Client: The target is a bacterial transposase-like protein.

Target sequence: MYQTAYHVVWCPKYRRRILTGDVAQTLGSLLAEICAERGYAVLTKEIQPDHIHLFLSFPPSESIANVVRVLKGATARKLFVAHPELKQTLWDGHLWSPSYYVGTAGNVSAEIIRKYIERTEHIKGRR

Starting binder: ESLFELAAKGFYQQDEPIFQLHYAQDILIFPGKLDAAAEIKKLRYRMTRETQAAGSEEEIDRIYEEILEKAFEILEKNVNQ

Consultant: Every structure and binding outcome here is computed, not measured.

Client: The first trial makes I29->V and I60->V in the binder. I29, in helix 2, rests against target Y116, and I60, in helix 4, grazes target R17. Does the pair hurt binding?

Consultant: No, it is predicted to help, and becomes the running best. Neither valine keeps a steady target contact, but the binder shifts and its Y64 meets target R15. The smaller side chains may allow better seating, though neither can be credited alone.

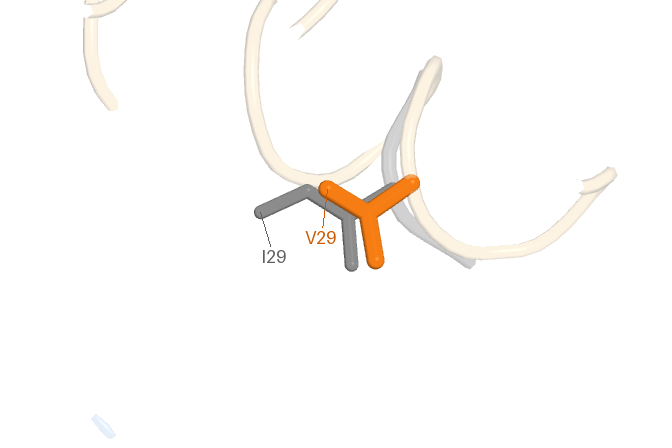
Binder I29->V, old side chain gray and new orange, with no target residue (blue in close-ups) near enough to draw. The close-ups each come from a single predicted structure, whose polar contacts are dashed; the text goes by what most predictions agree on, which may be fewer bonds.

Client: Binder Y23, in helix 2, lies against target Y101, while N78, in helix 4, has no steady partner. Tell me what Y23->V with N78->L does to affinity.

Consultant: It lowers predicted affinity sharply, leaving no reliable binding arrangement. Losing the aromatic contact is a plausible cause, although N78->L could contribute.

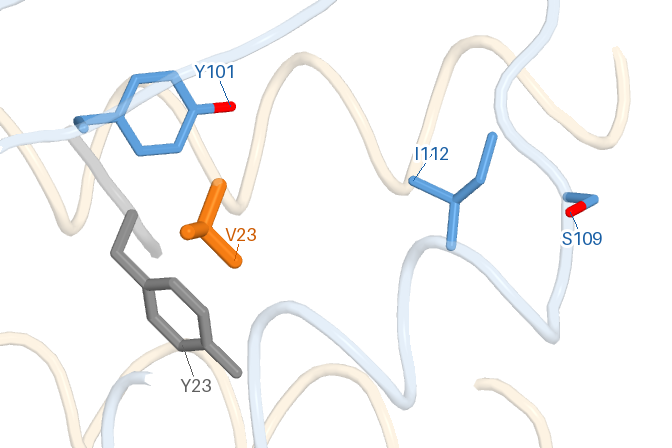
Binder Y23->V with target Y101, S109 and I112.

Client: Binder A7, in helix 1, makes no lasting contact, and I18, in helix 2, touches target H51. Is A7->L with I18->N predicted to strengthen or weaken binding?

Consultant: Predicted to weaken it. In a shifted pose, L7 reaches target I113 and N18 hydrogen-bonds to target D50 and H51. Those bonds may not repay the cost of taking a polar group out of water, but either substitution could be responsible.

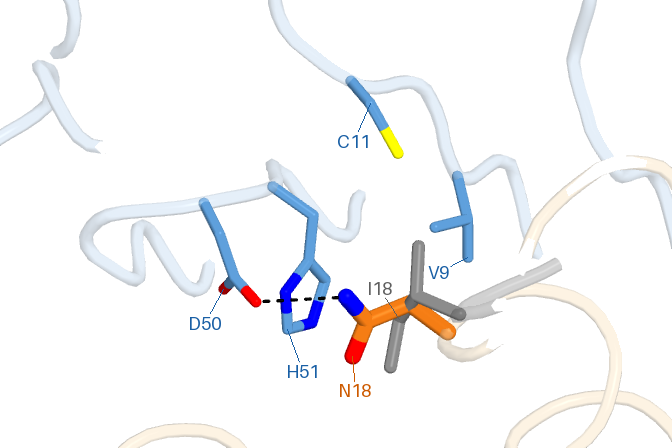
Binder I18->N with target V9, C11, D50 and H51.

Client: Binder L3, in helix 1, touches target Y116 and R119. Binder F19, in helix 2, nestles among target V9, W10, C11, S99, Y100 and Y101. Does L3->W with F19->S enhance binding?

Consultant: No, it reduces predicted binding. W3 has no steady contact, and S19 only brushes target V9 and Y101. Vacating the ring's site probably costs more than new hydrogen bonds from the binder's nearby loop recover.

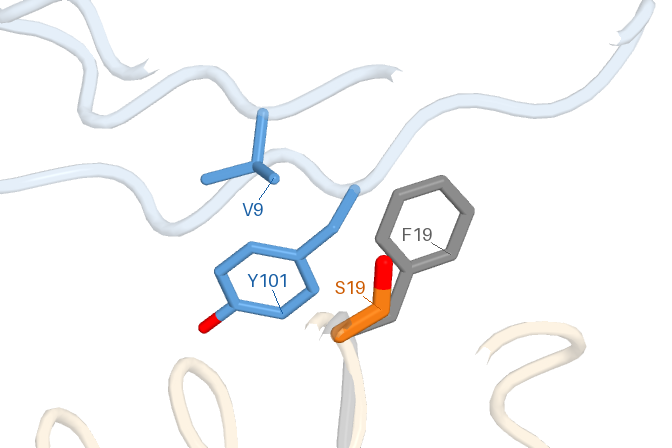
Binder F19->S with target V9 and Y101.

Client: In binder helix 2, P17 touches target R15 and I18 touches target H51. Does P17->I with I18->V hurt binding?

Consultant: Yes, predicted binding suffers badly, and the binder cannot be placed with confidence. Proline may help start the helix, and valine may fall short of target H51, but the effects cannot be separated.

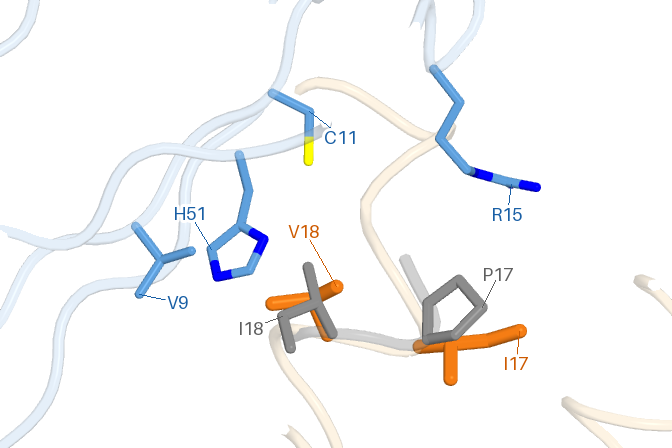
Binder P17->I and I18->V, overlaid on the earlier pose, with target V9, C11, R15 and H51.

Client: Binder I27, in helix 2, just grazes target I112. Tell me what I27->F does to affinity.

Consultant: It leaves predicted affinity about the same, so it is not kept. F27 lies against target S109 and I112, with a backbone hydrogen bond to S109. Binder Q14 loses target Y101, which may offset some of the added contact.

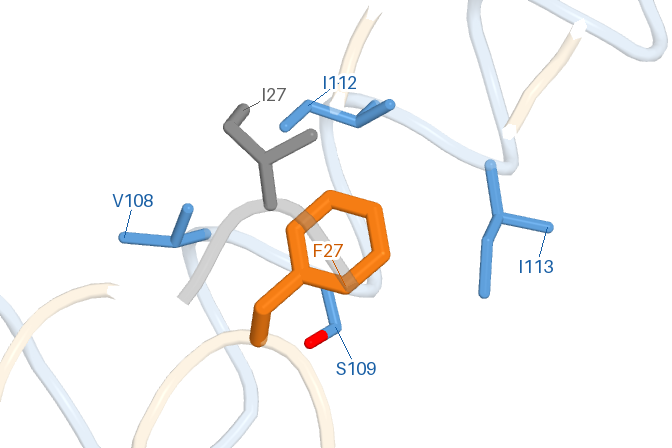
Binder I27->F with target V108, S109, I112 and I113.

Client: Is Y23->F, where the binder's tyrosine meets target Y101, predicted to strengthen or weaken binding?

Consultant: Neither; predicted binding stays about the same, and Y23 remains. After a pose shift, F23 touches target Y101 and Y116. Together with the valine trial, this suggests the ring matters more than its hydroxyl.

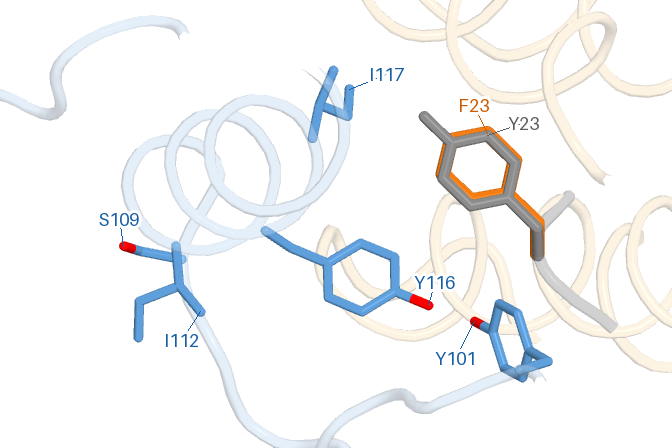
Binder Y23->F with target Y101, I112 and Y116.

Client: Binder D26, in helix 2, hydrogen-bonds to target H7 and Y101, and L3 touches target Y116 and R119. Does L3->Y with D26->E enhance binding?

Consultant: No, modelled binding is essentially unaltered, and neither is kept. E26 retains the bond to target Y101 and lies against its H7 and G103, so a longer acid seems to fit. Y3 loses its contacts at no evident cost, which points to F19->S as the culprit in the tryptophan trial.

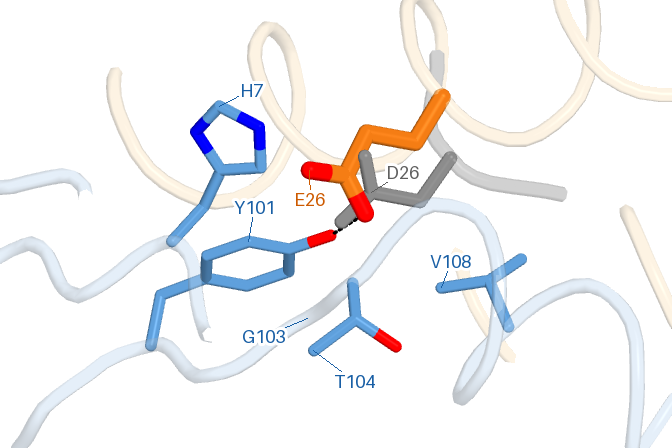
Binder D26->E with target H7, Y101 and G103.

Client: Neither binder A7 nor the terminal Q81 steadily touches the target. Does A7->L with Q81->E hurt binding?

Consultant: Yes, it hurts predicted binding. L7 meets target I112, while E81 finds no steady partner, so the contacts don't explain the loss. Both trials containing A7->L fare worse, casting suspicion on it without isolating it.

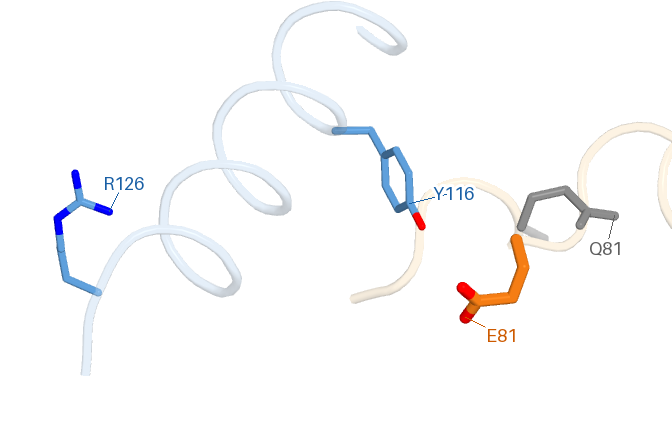
Binder Q81->E with target Y116 and R126.

Client: Binder H22, in helix 2, sits against target V9, H53 and Y101. Tell me what H22->F does to affinity.

Consultant: It raises predicted affinity and joins the running best. F22 keeps those partners and adds target H51. The pose shifts, bringing binder Y45 onto target Q48 and binder T48 onto target D50. A nonpolar ring probably suits this patch of strands better, being cheaper to bury than histidine.

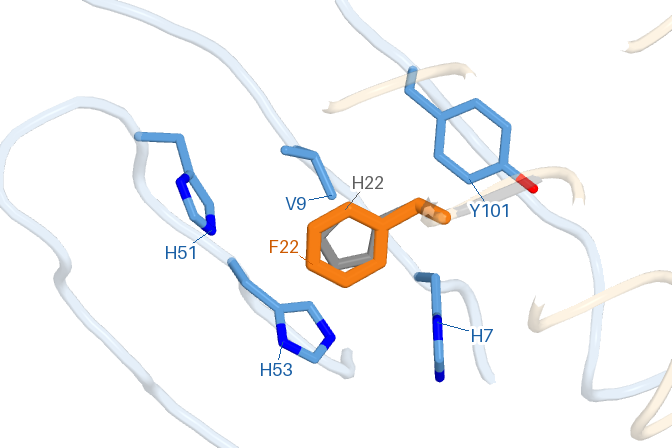
Binder H22->F with target H7, V9, H51, H53 and Y101.

Client: In binder helix 3, Y45 hydrogen-bonds to target E46 and touches its Q48 and I123, while Q52 rests on target R17 and P49. Is Y45->K with Q52->L predicted to strengthen or weaken binding?

Consultant: Predicted to weaken it greatly. The binder takes a different pose, in which L52 keeps the old partners but K45 holds none. Losing tyrosine is the likelier cause; lysine forms no salt bridge with target E46 despite the opposite charge.

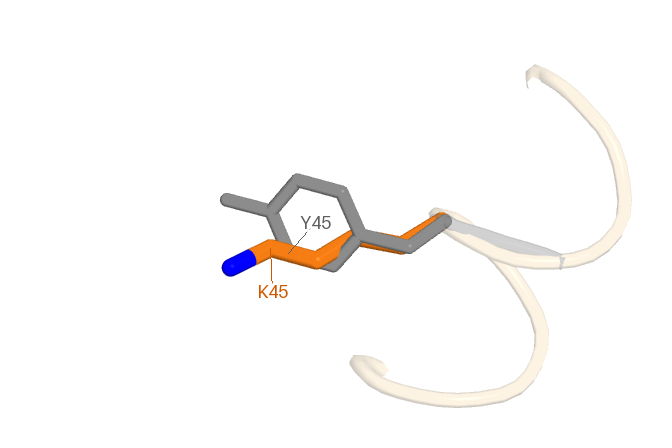
Binder Y45->K, with no target residue near enough to draw.

Client: Also in binder helix 3, A38 grazes target T120 and I123, and T51 grazes target R17 and D50. Does A38->Y with T51->E enhance binding?

Consultant: No, it greatly reduces predicted binding. Y38 touches target I123. E51 forms salt bridges with target R15 and R17 but sits near target D50, which loses its hydrogen bond to binder T48. Repulsion between the acids may outweigh the bridges, though the bulky tyrosine could also matter.

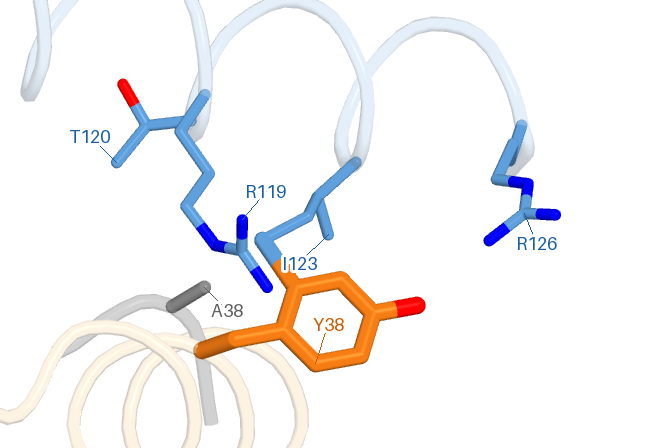
Binder A38->Y with target R119, T120, I123 and R126.

Client: In the running best, binder I27 now has no steady contact. Does I27->F hurt binding here?

Consultant: No, predicted binding is essentially unchanged, and I27 stays. The pose shifts and F27 merely brushes target V108. Extra bulk again seems to offer little here.

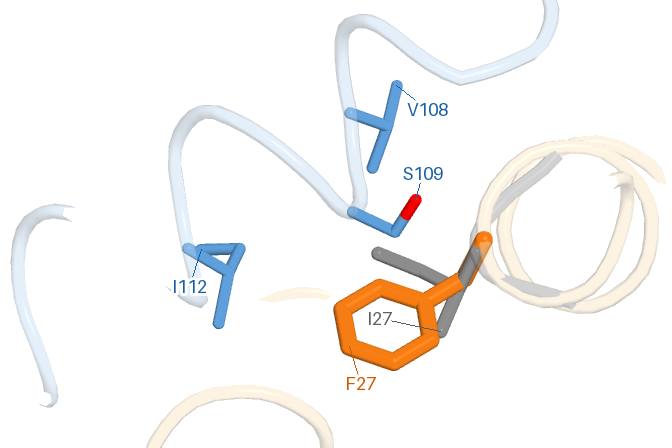
Binder I27->F with target V108, S109 and I112.

Client: Binder Q25, in helix 2, leans on target Y116, and T51 lightly touches target R17 and D50. Tell me what Q25->E with T51->L does to affinity.

Consultant: It lowers computed affinity steeply, and no trustworthy pose emerges. A new acid near target E46 could be unfavorable, or position 51 may need a small side chain, but both explanations are tentative.

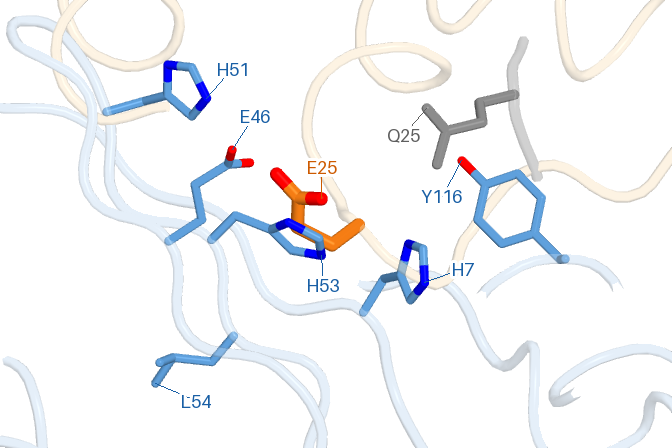
Binder Q25->E, overlaid on the earlier pose, with target H7, E46, H53 and Y116.

Client: Binder Q52 touches target R17 and P49, while K70, in helix 4, has no steady partner. Is Q52->L with K70->E predicted to strengthen or weaken binding?

Consultant: Predicted to strengthen it, and both enter the running best. L52 keeps the same partners, and E70 gains none. As the pose shifts, binder T51 and Y64 hydrogen-bond to target R17. Leucine may suit the nonpolar ring of target P49, though the charge reversal could contribute. This also further implicates Y45->K in the earlier loss.

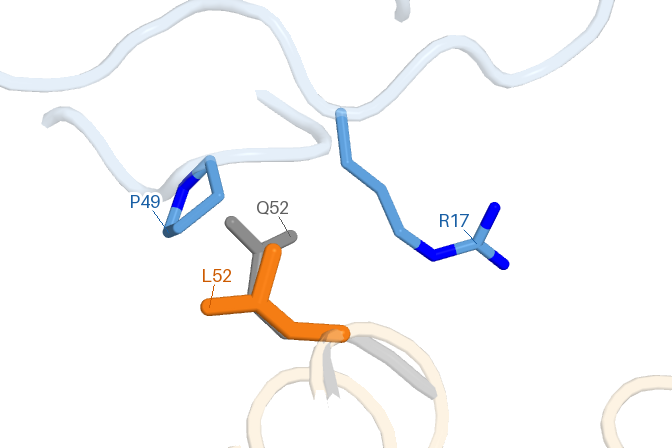
Binder Q52->L with target R17 and P49.

Client: Binder S2, in the opening loop, makes no lasting target contact. Does S2->T enhance binding?

Consultant: No, expected binding is about the same, and S2 stays. T2 also lacks a partner, which probably explains the indifference, although binder Y45 loses touch with target Q48.

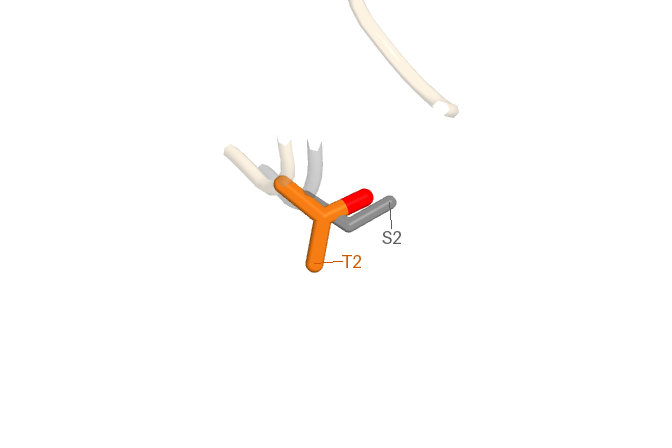
Binder S2->T, with no target residue near enough to draw.

Client: The binder's terminal E1 has no steady partner, and L52 rests on target R17 and P49. Does E1->D with L52->V hurt binding?

Consultant: No, predicted binding is essentially unchanged, and the running best stands. D1 stays free, and V52 keeps both partners despite a shift, so a smaller nonpolar side chain appears sufficient.

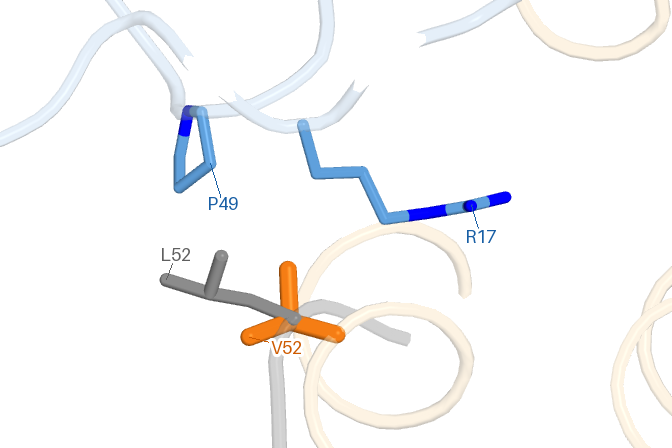
Binder L52->V with target R17 and P49.

Client: Binder L3 now lacks a steady contact, while F19 still sits among target V9 to C11 and S99 to Y101. Tell me what L3->F with F19->Y does to affinity.

Consultant: It leaves predicted affinity about the same, so neither is kept. F3 finds no partner. Y19 preserves the ring's contacts and hydrogen-bonds to target S99, perhaps just repaying the burial of its hydroxyl.

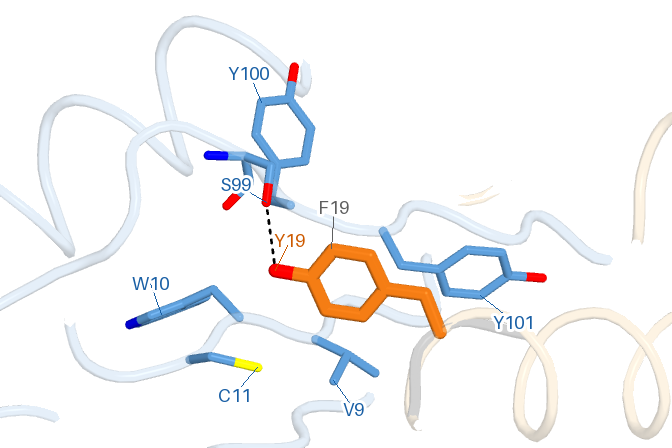
Binder F19->Y with target V9, W10, C11, S99, Y100 and Y101.

Client: Which design is best overall?

Consultant: The one carrying H22->F, I29->V, Q52->L, I60->V and K70->E, which is predicted to bind far better than the start.

Final binder: ESLFELAAKGFYQQDEPIFQLFYAQDILVFPGKLDAAAEIKKLRYRMTRETLAAGSEEEVDRIYEEILEEAFEILEKNVNQ

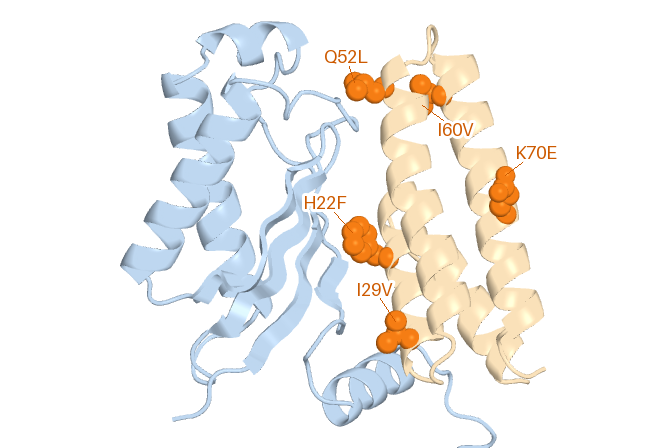
The final complex, target pale blue and binder pale orange, with side chains that differ from the start as orange spheres.

Client: What does this target want from a binder?

Consultant: The predictions favor aromatic rings on binder helix 2, covering the target's strands around V9 and Y101: phenylalanine or tyrosine at 19 and 23, and phenylalanine over histidine at 22. Beside them, an acid at binder position 26 bonds to target Y101, and binder P17 and I18 seem best retained.

On binder helix 3, they favor Y45 against target E46 and Q48, and a nonpolar residue at 52 against target P49. In the best model, binder R44 pairs with target E46, binder T48 bonds to target D50, and binder T51 and Y64 hold target R17. From a loop, binder E16 pairs with target R15.

The predictions argue against removing the rings at binder positions 19, 23 and 45, enlarging A7 or T51, and placing acids near target E46 or D50, though these warnings all come from paired substitutions. Extra contacts alone do not ensure better predicted binding, as phenylalanine at binder position 27 shows.